# A minibinder against an Actinomycetes PspA-associated domain

The target is a PspA-associated domain-containing protein from Actinomycetes, possibly a single domain of it.

Target sequence: MIVRILGEGQWEVPEDAVASLNTLDDRVEQAVSQGDQAQLTLALSELLDEVRSVGTPVPDDQLADSDLILPDVDSSLSEVEGLLADSSEGLIPG

Starting binder, a 64-residue minibinder: SPSPEEEAEFPRLVNAKIDEIFLLLLAGRVEEARVIFEALAADPRSRELAEGDRPHYERWARRQ

A model of the two together, with the target as the first chain:
């Protein structure tokens, strides 16, 4: 699975690591539901850190389409809420 | 002046443009994102990547 973090790059994430990403995605949904920007920033930080930890960087001189595109840690509540409103499954489809 | 040999940096340019497209969509600037996305889709060197990302582009663009 190839994951793009906007403004940063792409990682190849093993398929058996997807469950941990889904757990962290639930925290993002919870932060948006509670309207808590600080909680959202923390949840995004944890999600993106997990992608970086379990993934292998894809060199930026390669053209690879992404299976998943994630916003950066500085995304606002309204920006992430818009992403979630178009999907009942959060940021990570499945 | 432009150089054909700059093709060694073309993938990096495309990756930066993809980031710009989705950041513009996140900010609600859909027309600006569309111009960039259509340019990538029109270029044979980036067309396959652009079409691979098109489902994401369409999903994010619908949030207006």
């Amino acid at each position: 699975m190839i994951v793009r973090i906007l403004g940063e790059g792409q990682w190849e994430v093993p398929e058996d690591a997807v469950a941990s990403l889904n757990t962290l995605d639930d925290r993002v949904e919870q932060a948006v539901s509670q309207g808590d920007q600080a909680q959202l920033t923390l949840a995004l930080s944890e999600l993106l850190d997990e992608v970086r930890s379990v993934g292998t960087p894809v060199p930026d001189d390669q053209l690879a389409d992404s299976d998943l595109i994630l916003p950066d840690v500085d995304s606002s509540l309204s920006e992430v809420e818009g992403l979630l409103a178009d999907s009942s499954e959060g940021l990570i489809p499945g | 002046s432009p150089s054909p040999e700059e093709e060694a940096e073309f993938p990096r340019l495309v990756n930066a443009k993809i980031d710009e497209i989705f950041l513009l969509l996140l900010a609600g600037r859909v027309e600006e994102a569309r111009v960039i996305f259509e340019a990538l889709a029109a270029d044979p060197r980036s067309r396959e990547l652009a079409e691979g990302d098109r489902p994401h582009y369409e999903r994010w663009a619908r949030r207006q």

The site on the target includes an acidic loop from Asp60 to Asp67, the strand residue Arg4, and a hydrophobic patch formed by Leu6, Ile69 and Leu83, with Asp86 at its edge. The binder meets this surface with helices 1 and 3.

All structures and outcomes here are computed predictions, untested by experiment. Each variant is made from the incumbent, the best design so far, and compared with it. Mutations always refer to the binder.

## Helix 3 at the hydrophobic patch

The variant p.His56Tyr + p.Trp60Tyr is predicted to impair binding, so the starting design stays. Binder His56 hydrogen-bonds to the backbone of target Ser66 and Asp67 and rests against Ile69, whereas tyrosine engages only Asp67. At binder position 60, the smaller ring keeps target Leu83 but loses Leu6 and Ile69. Thinner coverage of the patch may be the cost, and either mutation could be responsible.

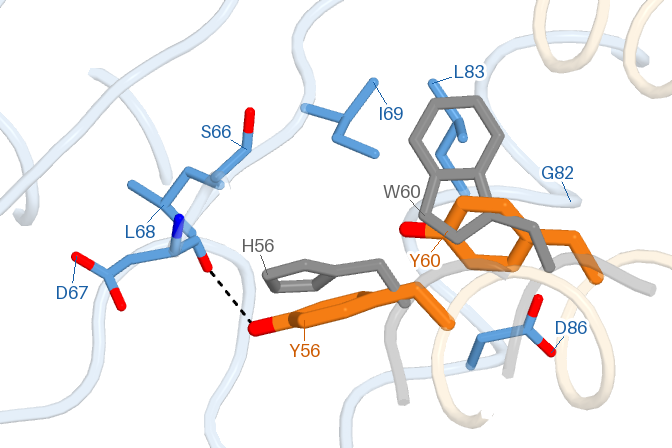
The p.His56Tyr + p.Trp60Tyr mutations near target Ser66, Asp67, Ile69 and Leu83, with old side chains in gray, new ones in orange and target residues in blue. In every panel, a dashed line is a polar contact in that particular model; a bond that most other predictions lack is treated as absent in the text.

## Helix 1 from the acidic loop to target Leu6

With p.Pro11Ala, predicted affinity is higher, and this variant becomes the incumbent. Alanine touches the same target residues as proline: Asp61, Gln62 and Leu63. Nearby, binder Ala8 now reaches target Asp61 and binder Arg12 forms a backbone-to-backbone hydrogen bond with target Asp60, although binder Asp19 loses contact with target Leu6. Proline strains a helix, so removing it may let this turn settle against the loop.

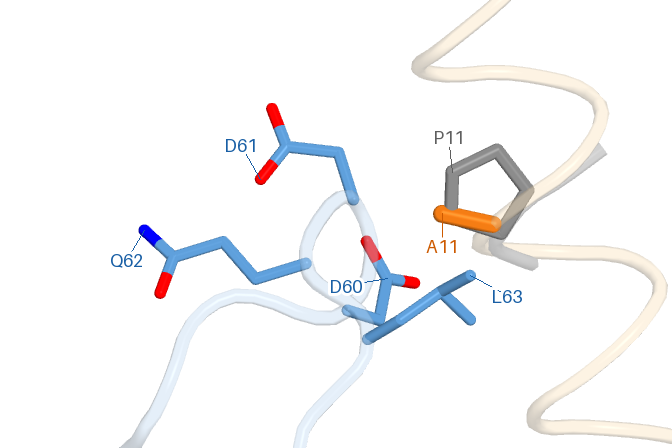
The p.Pro11Ala mutation beside target Asp60, Asp61, Gln62 and Leu63.

Predicted binding is essentially unchanged by p.Ile18Glu, which is not kept. Glutamate lies against target Arg4 as isoleucine does, without forming the salt bridge their charges might suggest. Elsewhere, binder Arg59 gains a contact with target Asp86, while binder Ala8 and Asp53 lose theirs with the loop.

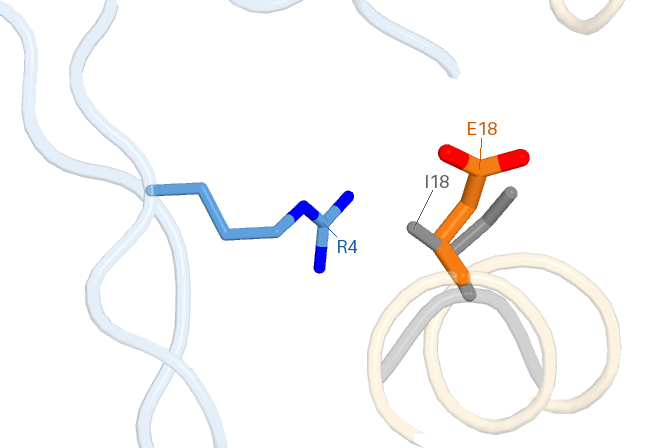
The p.Ile18Glu mutation beside target Arg4.

The p.Leu23Ser variant performs about as well as the incumbent in silico and is set aside. Leucine packs against target Leu6, which serine hardly reaches, so this contact appears dispensable.

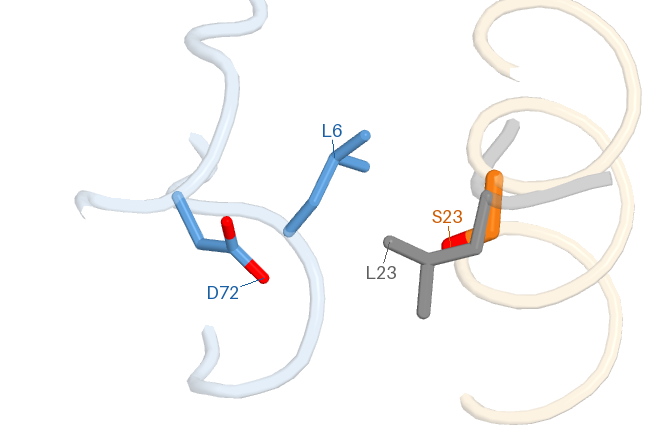
The p.Leu23Ser mutation with target Leu6 and Asp72.

## Charged contacts and the borders of the patch

The p.Asp19Lys + p.Arg63Ile variant is expected to be a weaker binder and is dropped. Binder Asp19 forms a salt bridge with target Arg4 and a hydrogen bond to the Gly7 backbone. Lysine loses both and brings a positive charge toward the arginine. Isoleucine at binder position 63 still touches target Gly82 and Leu83 but gives up the salt bridge to Asp86, which binder Arg59 takes over. That compensation suggests the charge reversal matters more, though neither mutation is tested alone.

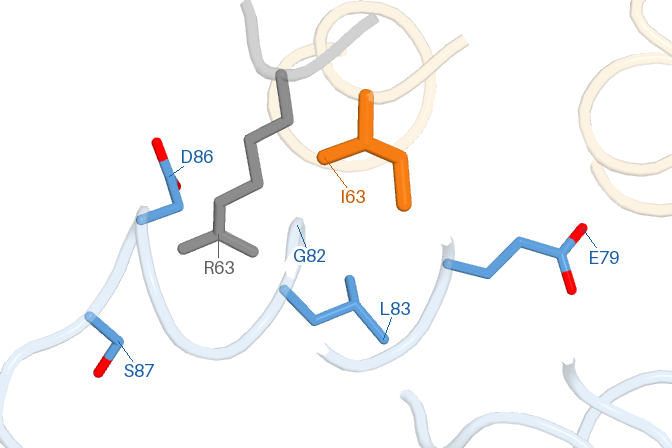
The p.Arg63Ile mutation near target Gly82, Leu83 and Asp86.

Predicted affinity is far lower for p.Leu23Asn + p.His56Tyr, and the incumbent holds. Asparagine only grazes target Leu6. Tyrosine trades the hydrogen bond to the target Ser66 backbone for one to Asp67, and adds contact with Leu68. Since serine is tolerated at binder position 23, suspicion falls on the tyrosine, now present in two unfavorable variants. The contacts do not explain the size of the drop.

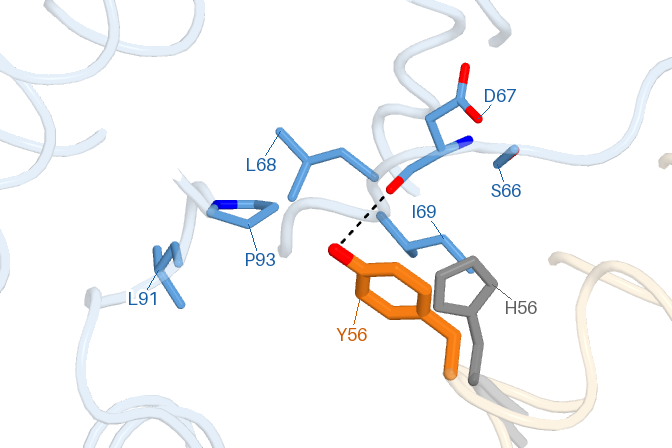
The p.His56Tyr mutation against target Ser66, Asp67, Leu68 and Ile69.

Combining p.Ala8Gly + p.Leu23Val makes little difference to predicted binding, and neither is retained. Glycine nearly loses touch with target Asp61, while valine maintains the packing against target Leu6. Neither original side chain seems essential.

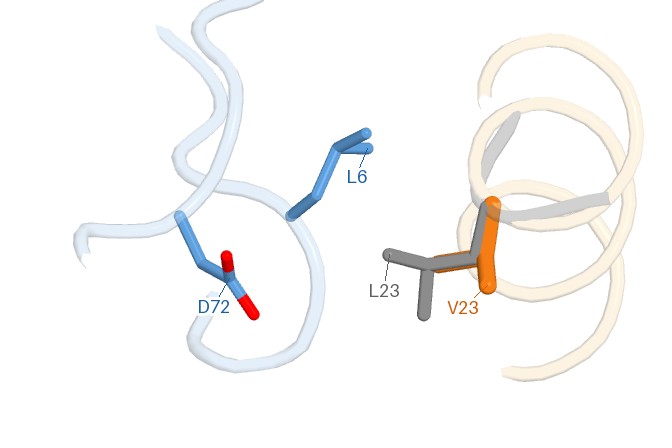
The p.Leu23Val mutation with target Leu6 and Asp72.

The p.Arg62Tyr + p.Arg63Tyr variant roughly ties with the incumbent in silico and does not replace it. Binder position 62 goes from a marginal contact with target Asp86 to no consistent contact. Binder Tyr63 loses the salt bridge and the contacts with target Leu83, but lies across target Gly82, Ala85 and Asp86 and hydrogen-bonds to the Asp86 backbone. These interactions may offset the lost charge pair.

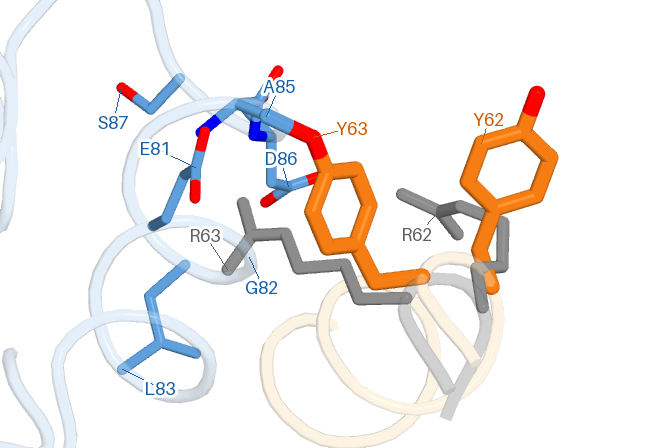
The p.Arg62Tyr + p.Arg63Tyr mutations near target Gly82, Leu83, Ala85 and Asp86.

## Target Leu63 and Ile69

Predicted affinity stays about level with p.Leu23Glu + p.Leu49His, so the incumbent remains. Glutamate still contacts target Leu6. Histidine preserves leucine's packing against target Leu63 and Ala64 and adds a hydrogen bond to Asp65. Meanwhile, binder Arg12 and Asp53 lose hydrogen bonds to the loop, which may cancel any gain.

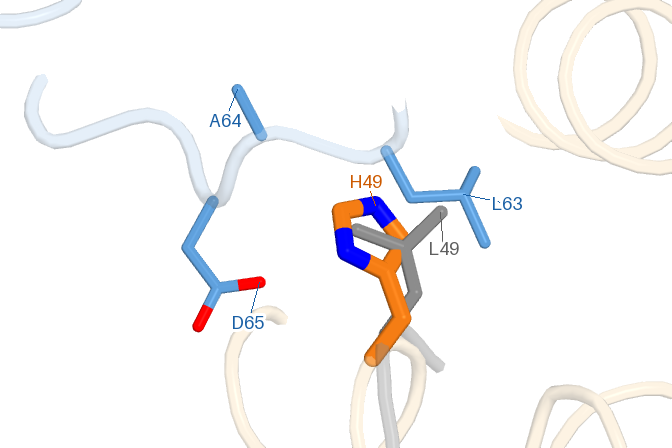
The p.Leu49His mutation beside target Leu63, Ala64 and Asp65.

The p.Ala16Arg + p.Trp60Arg variant outperforms the incumbent in silico, and both mutations are carried forward alongside p.Pro11Ala. Binder Arg60 gives up tryptophan's contact with target Leu6, keeps Ile69 and Leu83, and adds a hydrogen bond to the Ile69 backbone. Binder Asp19 also regains contact with target Leu6. Arginine plausibly fits because its aliphatic stem covers hydrophobic surface while its tip reaches a carbonyl. Binder position 16 has no stable target contact before or after, but its added positive charge could also help against this acidic target.

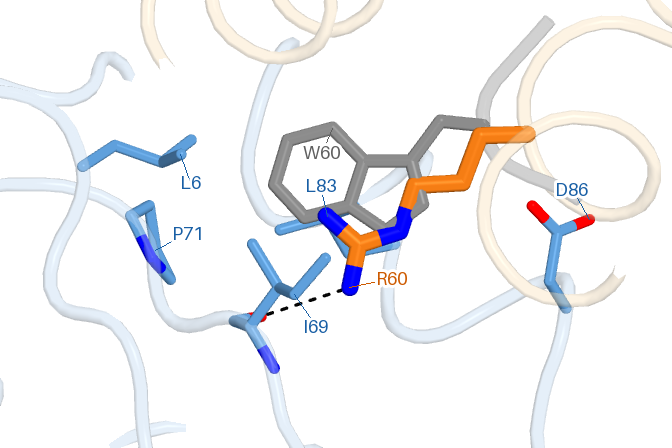
The p.Trp60Arg mutation among target Leu6, Ile69, Pro71 and Leu83.

The pair p.Phe22Pro + p.Leu49Tyr is predicted to impair binding severely and is discarded. Binder Phe22 spans target Leu6 and Ile69, whereas proline reaches only Leu6 and probably distorts helix 1. Consistent with that, binder Leu23 and Leu26 also lose contacts with the patch. Tyrosine at binder position 49 retains target Leu63 and Ala64 but loses Asp65, so it may share the blame.

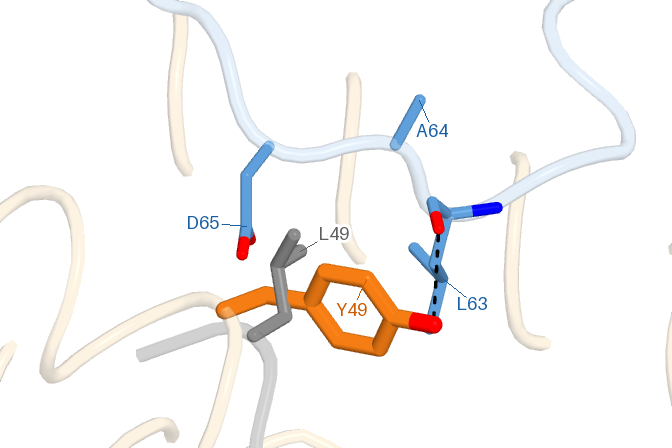
The p.Leu49Tyr mutation beside target Leu63, Ala64 and Asp65.

A much weaker binder is expected from p.Leu23Ser + p.Leu49Trp, which is also dropped. Tryptophan hydrogen-bonds to target Asp65 but abandons Leu63 and Ala64. Serine again scarcely meets target Leu6, and binder Asp19 loses its contacts with target Leu6 and Gly7. Because p.Leu23Ser alone is neutral in an earlier incumbent, the likelier cause is an indole too bulky for leucine's place on the loop.

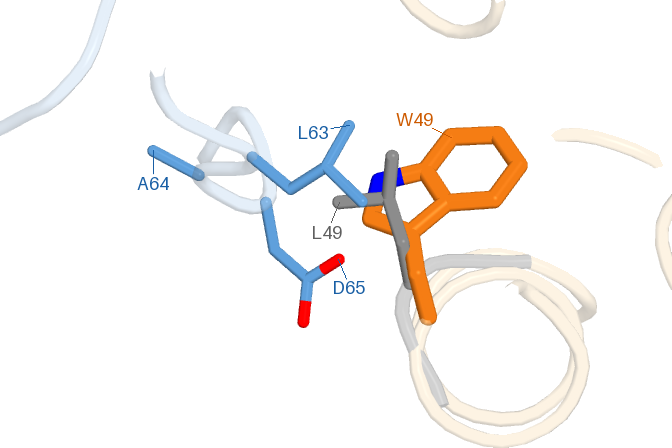
The p.Leu49Trp mutation beside target Leu63, Ala64 and Asp65.

## Target Arg4 and the adjoining loop

The p.Ala8Leu + p.Asp19Ser variant underperforms in silico and is not kept. Leucine makes fuller contact with target Asp61 than alanine does, though binder Ala11 and Arg12 each lose a loop interaction. Serine preserves aspartate's contact with target Leu6 and its hydrogen bond to the Gly7 backbone, but cannot form the salt bridge with Arg4. The missing charge is a plausible cause, as it is with lysine here.

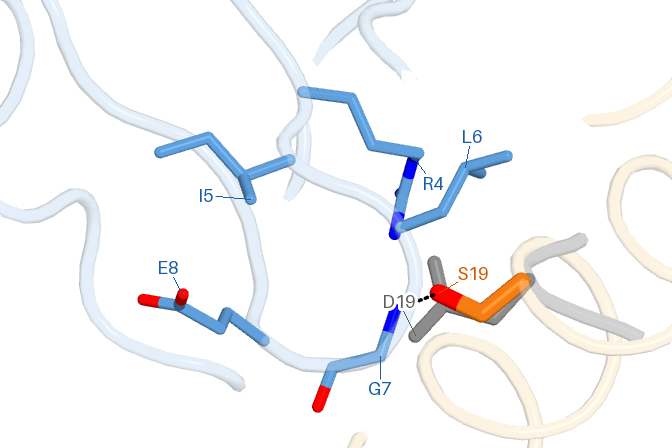
The p.Asp19Ser mutation near target Arg4, Leu6 and Gly7.

For p.Arg12Ala + p.Asp53Tyr, predicted affinity is about the same, and the incumbent stays. Binder Asp53 sits close to the like charge of target Asp65. Tyrosine removes that pairing, lies against target Asp65, Ser66 and Ile69, and hydrogen-bonds to Arg4, Gln10, Ser66 and the loop backbone. Alanine at binder position 12 keeps the backbone hydrogen bond with target Asp60 but loses the packing against it. A gain and a loss may cancel, or the new contacts may be worth less than they appear.

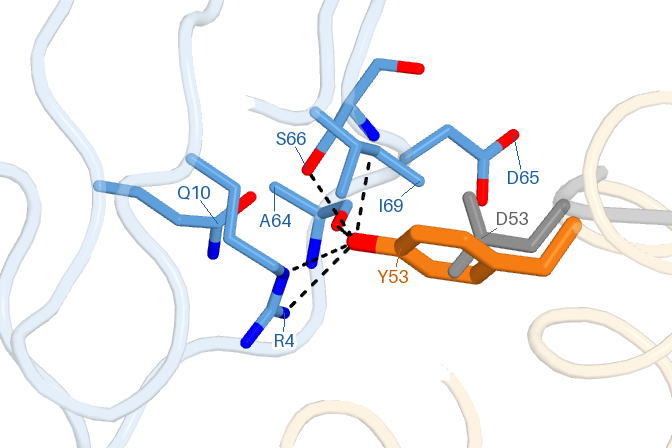
The p.Asp53Tyr mutation among target Arg4, Gln10, Asp65, Ser66 and Ile69.

Predicted affinity falls sharply with p.Ala11Tyr + p.Asp19Phe, and the variant is rejected. It cannot be placed on the target reliably, so its contacts are unknown. In the incumbent, binder Ala11 sits against target Asp61, Gln62 and Leu63, and binder Asp19 pairs with target Arg4. Large rings might crowd both spots, and phenylalanine cannot supply the charge.

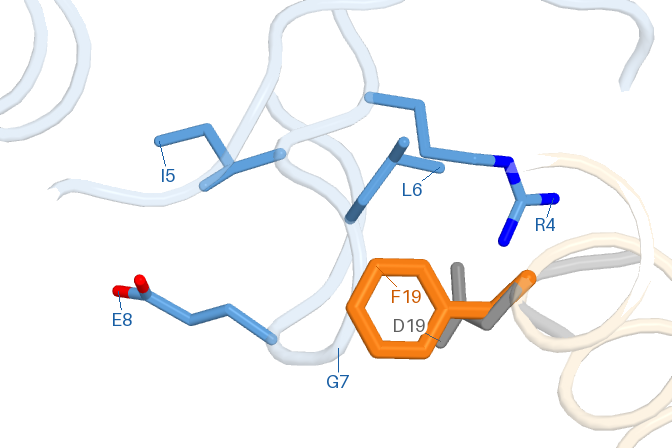
The p.Asp19Phe mutation, with the variant overlaid on the incumbent's pose, near target Arg4, Leu6 and Gly7.

The p.Asn15Gln + p.Phe22Gly variant underperforms by a wide margin in silico and is dropped. Binder Asn15 hydrogen-bonds to target Arg4 and to the backbone of Asp60 and Gln62. The longer glutamine keeps part of this network but loses the bond to Asp60 and a backbone-mediated bond with Arg4. Glycine leaves target Ile69 and barely reaches Leu6, and binder Arg60 also loses its hold on target Ile69. Both replacements of binder Phe22 thus accompany large predicted losses, although neither is isolated.

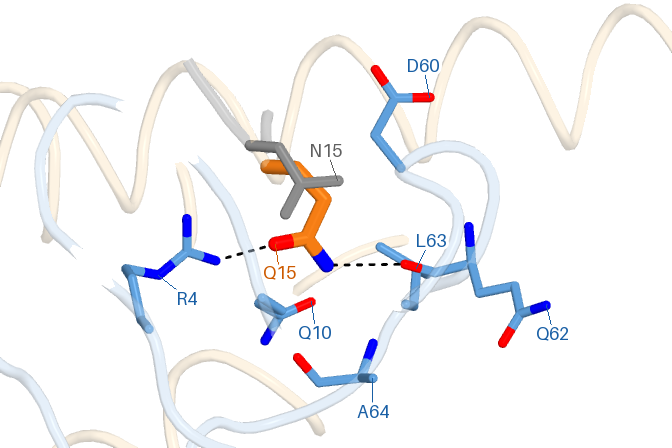
The p.Asn15Gln mutation near target Arg4, Asp60 and Gln62.

The pair p.Asp53Tyr + p.His56Met is predicted to improve binding and becomes the incumbent. Tyrosine again replaces an acid near target Asp65, packs along Asp65, Ser66 and Ile69, and hydrogen-bonds to Arg4, Ser66 and the backbone of Ala64 and Ser66. Methionine gives up histidine's bond to the target Ser66 backbone, keeps Ile69 and adds Leu68. The two may be complementary, with tyrosine satisfying the loop's polar groups while methionine covers hydrophobic surface. This variant also retains binder Arg12, unlike the earlier one with Tyr53, so the gain cannot be assigned to methionine alone.

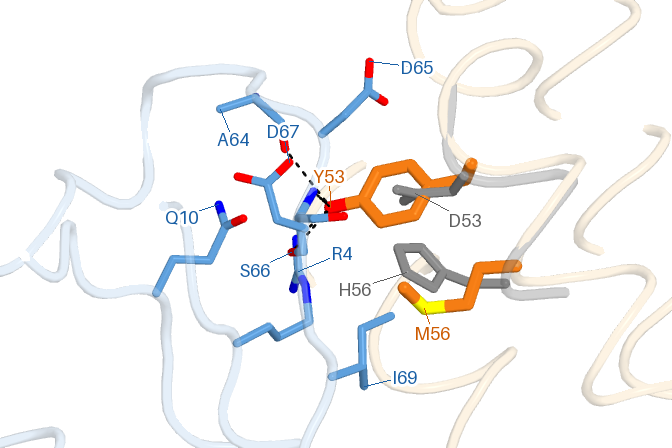
The p.Asp53Tyr + p.His56Met mutations among target Arg4, Ala64, Asp65, Ser66 and Ile69.

## The whole interface

The best design overall carries p.Pro11Ala + p.Ala16Arg + p.Asp53Tyr + p.His56Met + p.Trp60Arg. It is expected to be a much stronger binder than the starting design, and its interface is modelled with confidence.

Final sequence: SPSPEEEAEFARLVNRKIDEIFLLLLAGRVEEARVIFEALAADPRSRELAEGYRPMYERRARRQ

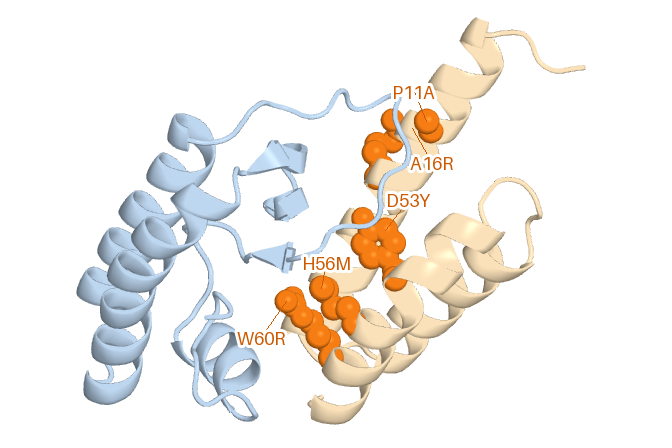
The final complex, with the target in pale blue, the binder in pale orange and side chains that differ from the start as orange spheres.

On binder helix 1, the predictions favor alanine over proline at position 11 against the acidic loop. They also favor keeping Asn15 to link target Arg4 with the loop backbone, an acid at position 19 to pair with that arginine, and a large hydrophobic side chain such as Phe22 across target Leu6 and Ile69. Support for these last three comes from paired mutations.

On binder helix 3, they favor a medium-sized residue such as Leu49 against target Leu63 and Ala64, Tyr53 together with Met56 along the loop and target Ile69, and Arg60, introduced with Arg16, at the backbone of target Ile69. Binder Tyr53 and Arg60 both combine packing with hydrogen bonds to the target backbone. Binder positions 8, 18, 23, 62 and 63 accept at least some substitutions with little predicted effect.

Judging from variants that each carry two mutations, the binder changes to avoid are losing the acid at 19, proline or glycine at 22, tyrosine or tryptophan at 49, tyrosine at 56, and possibly a large ring at 11.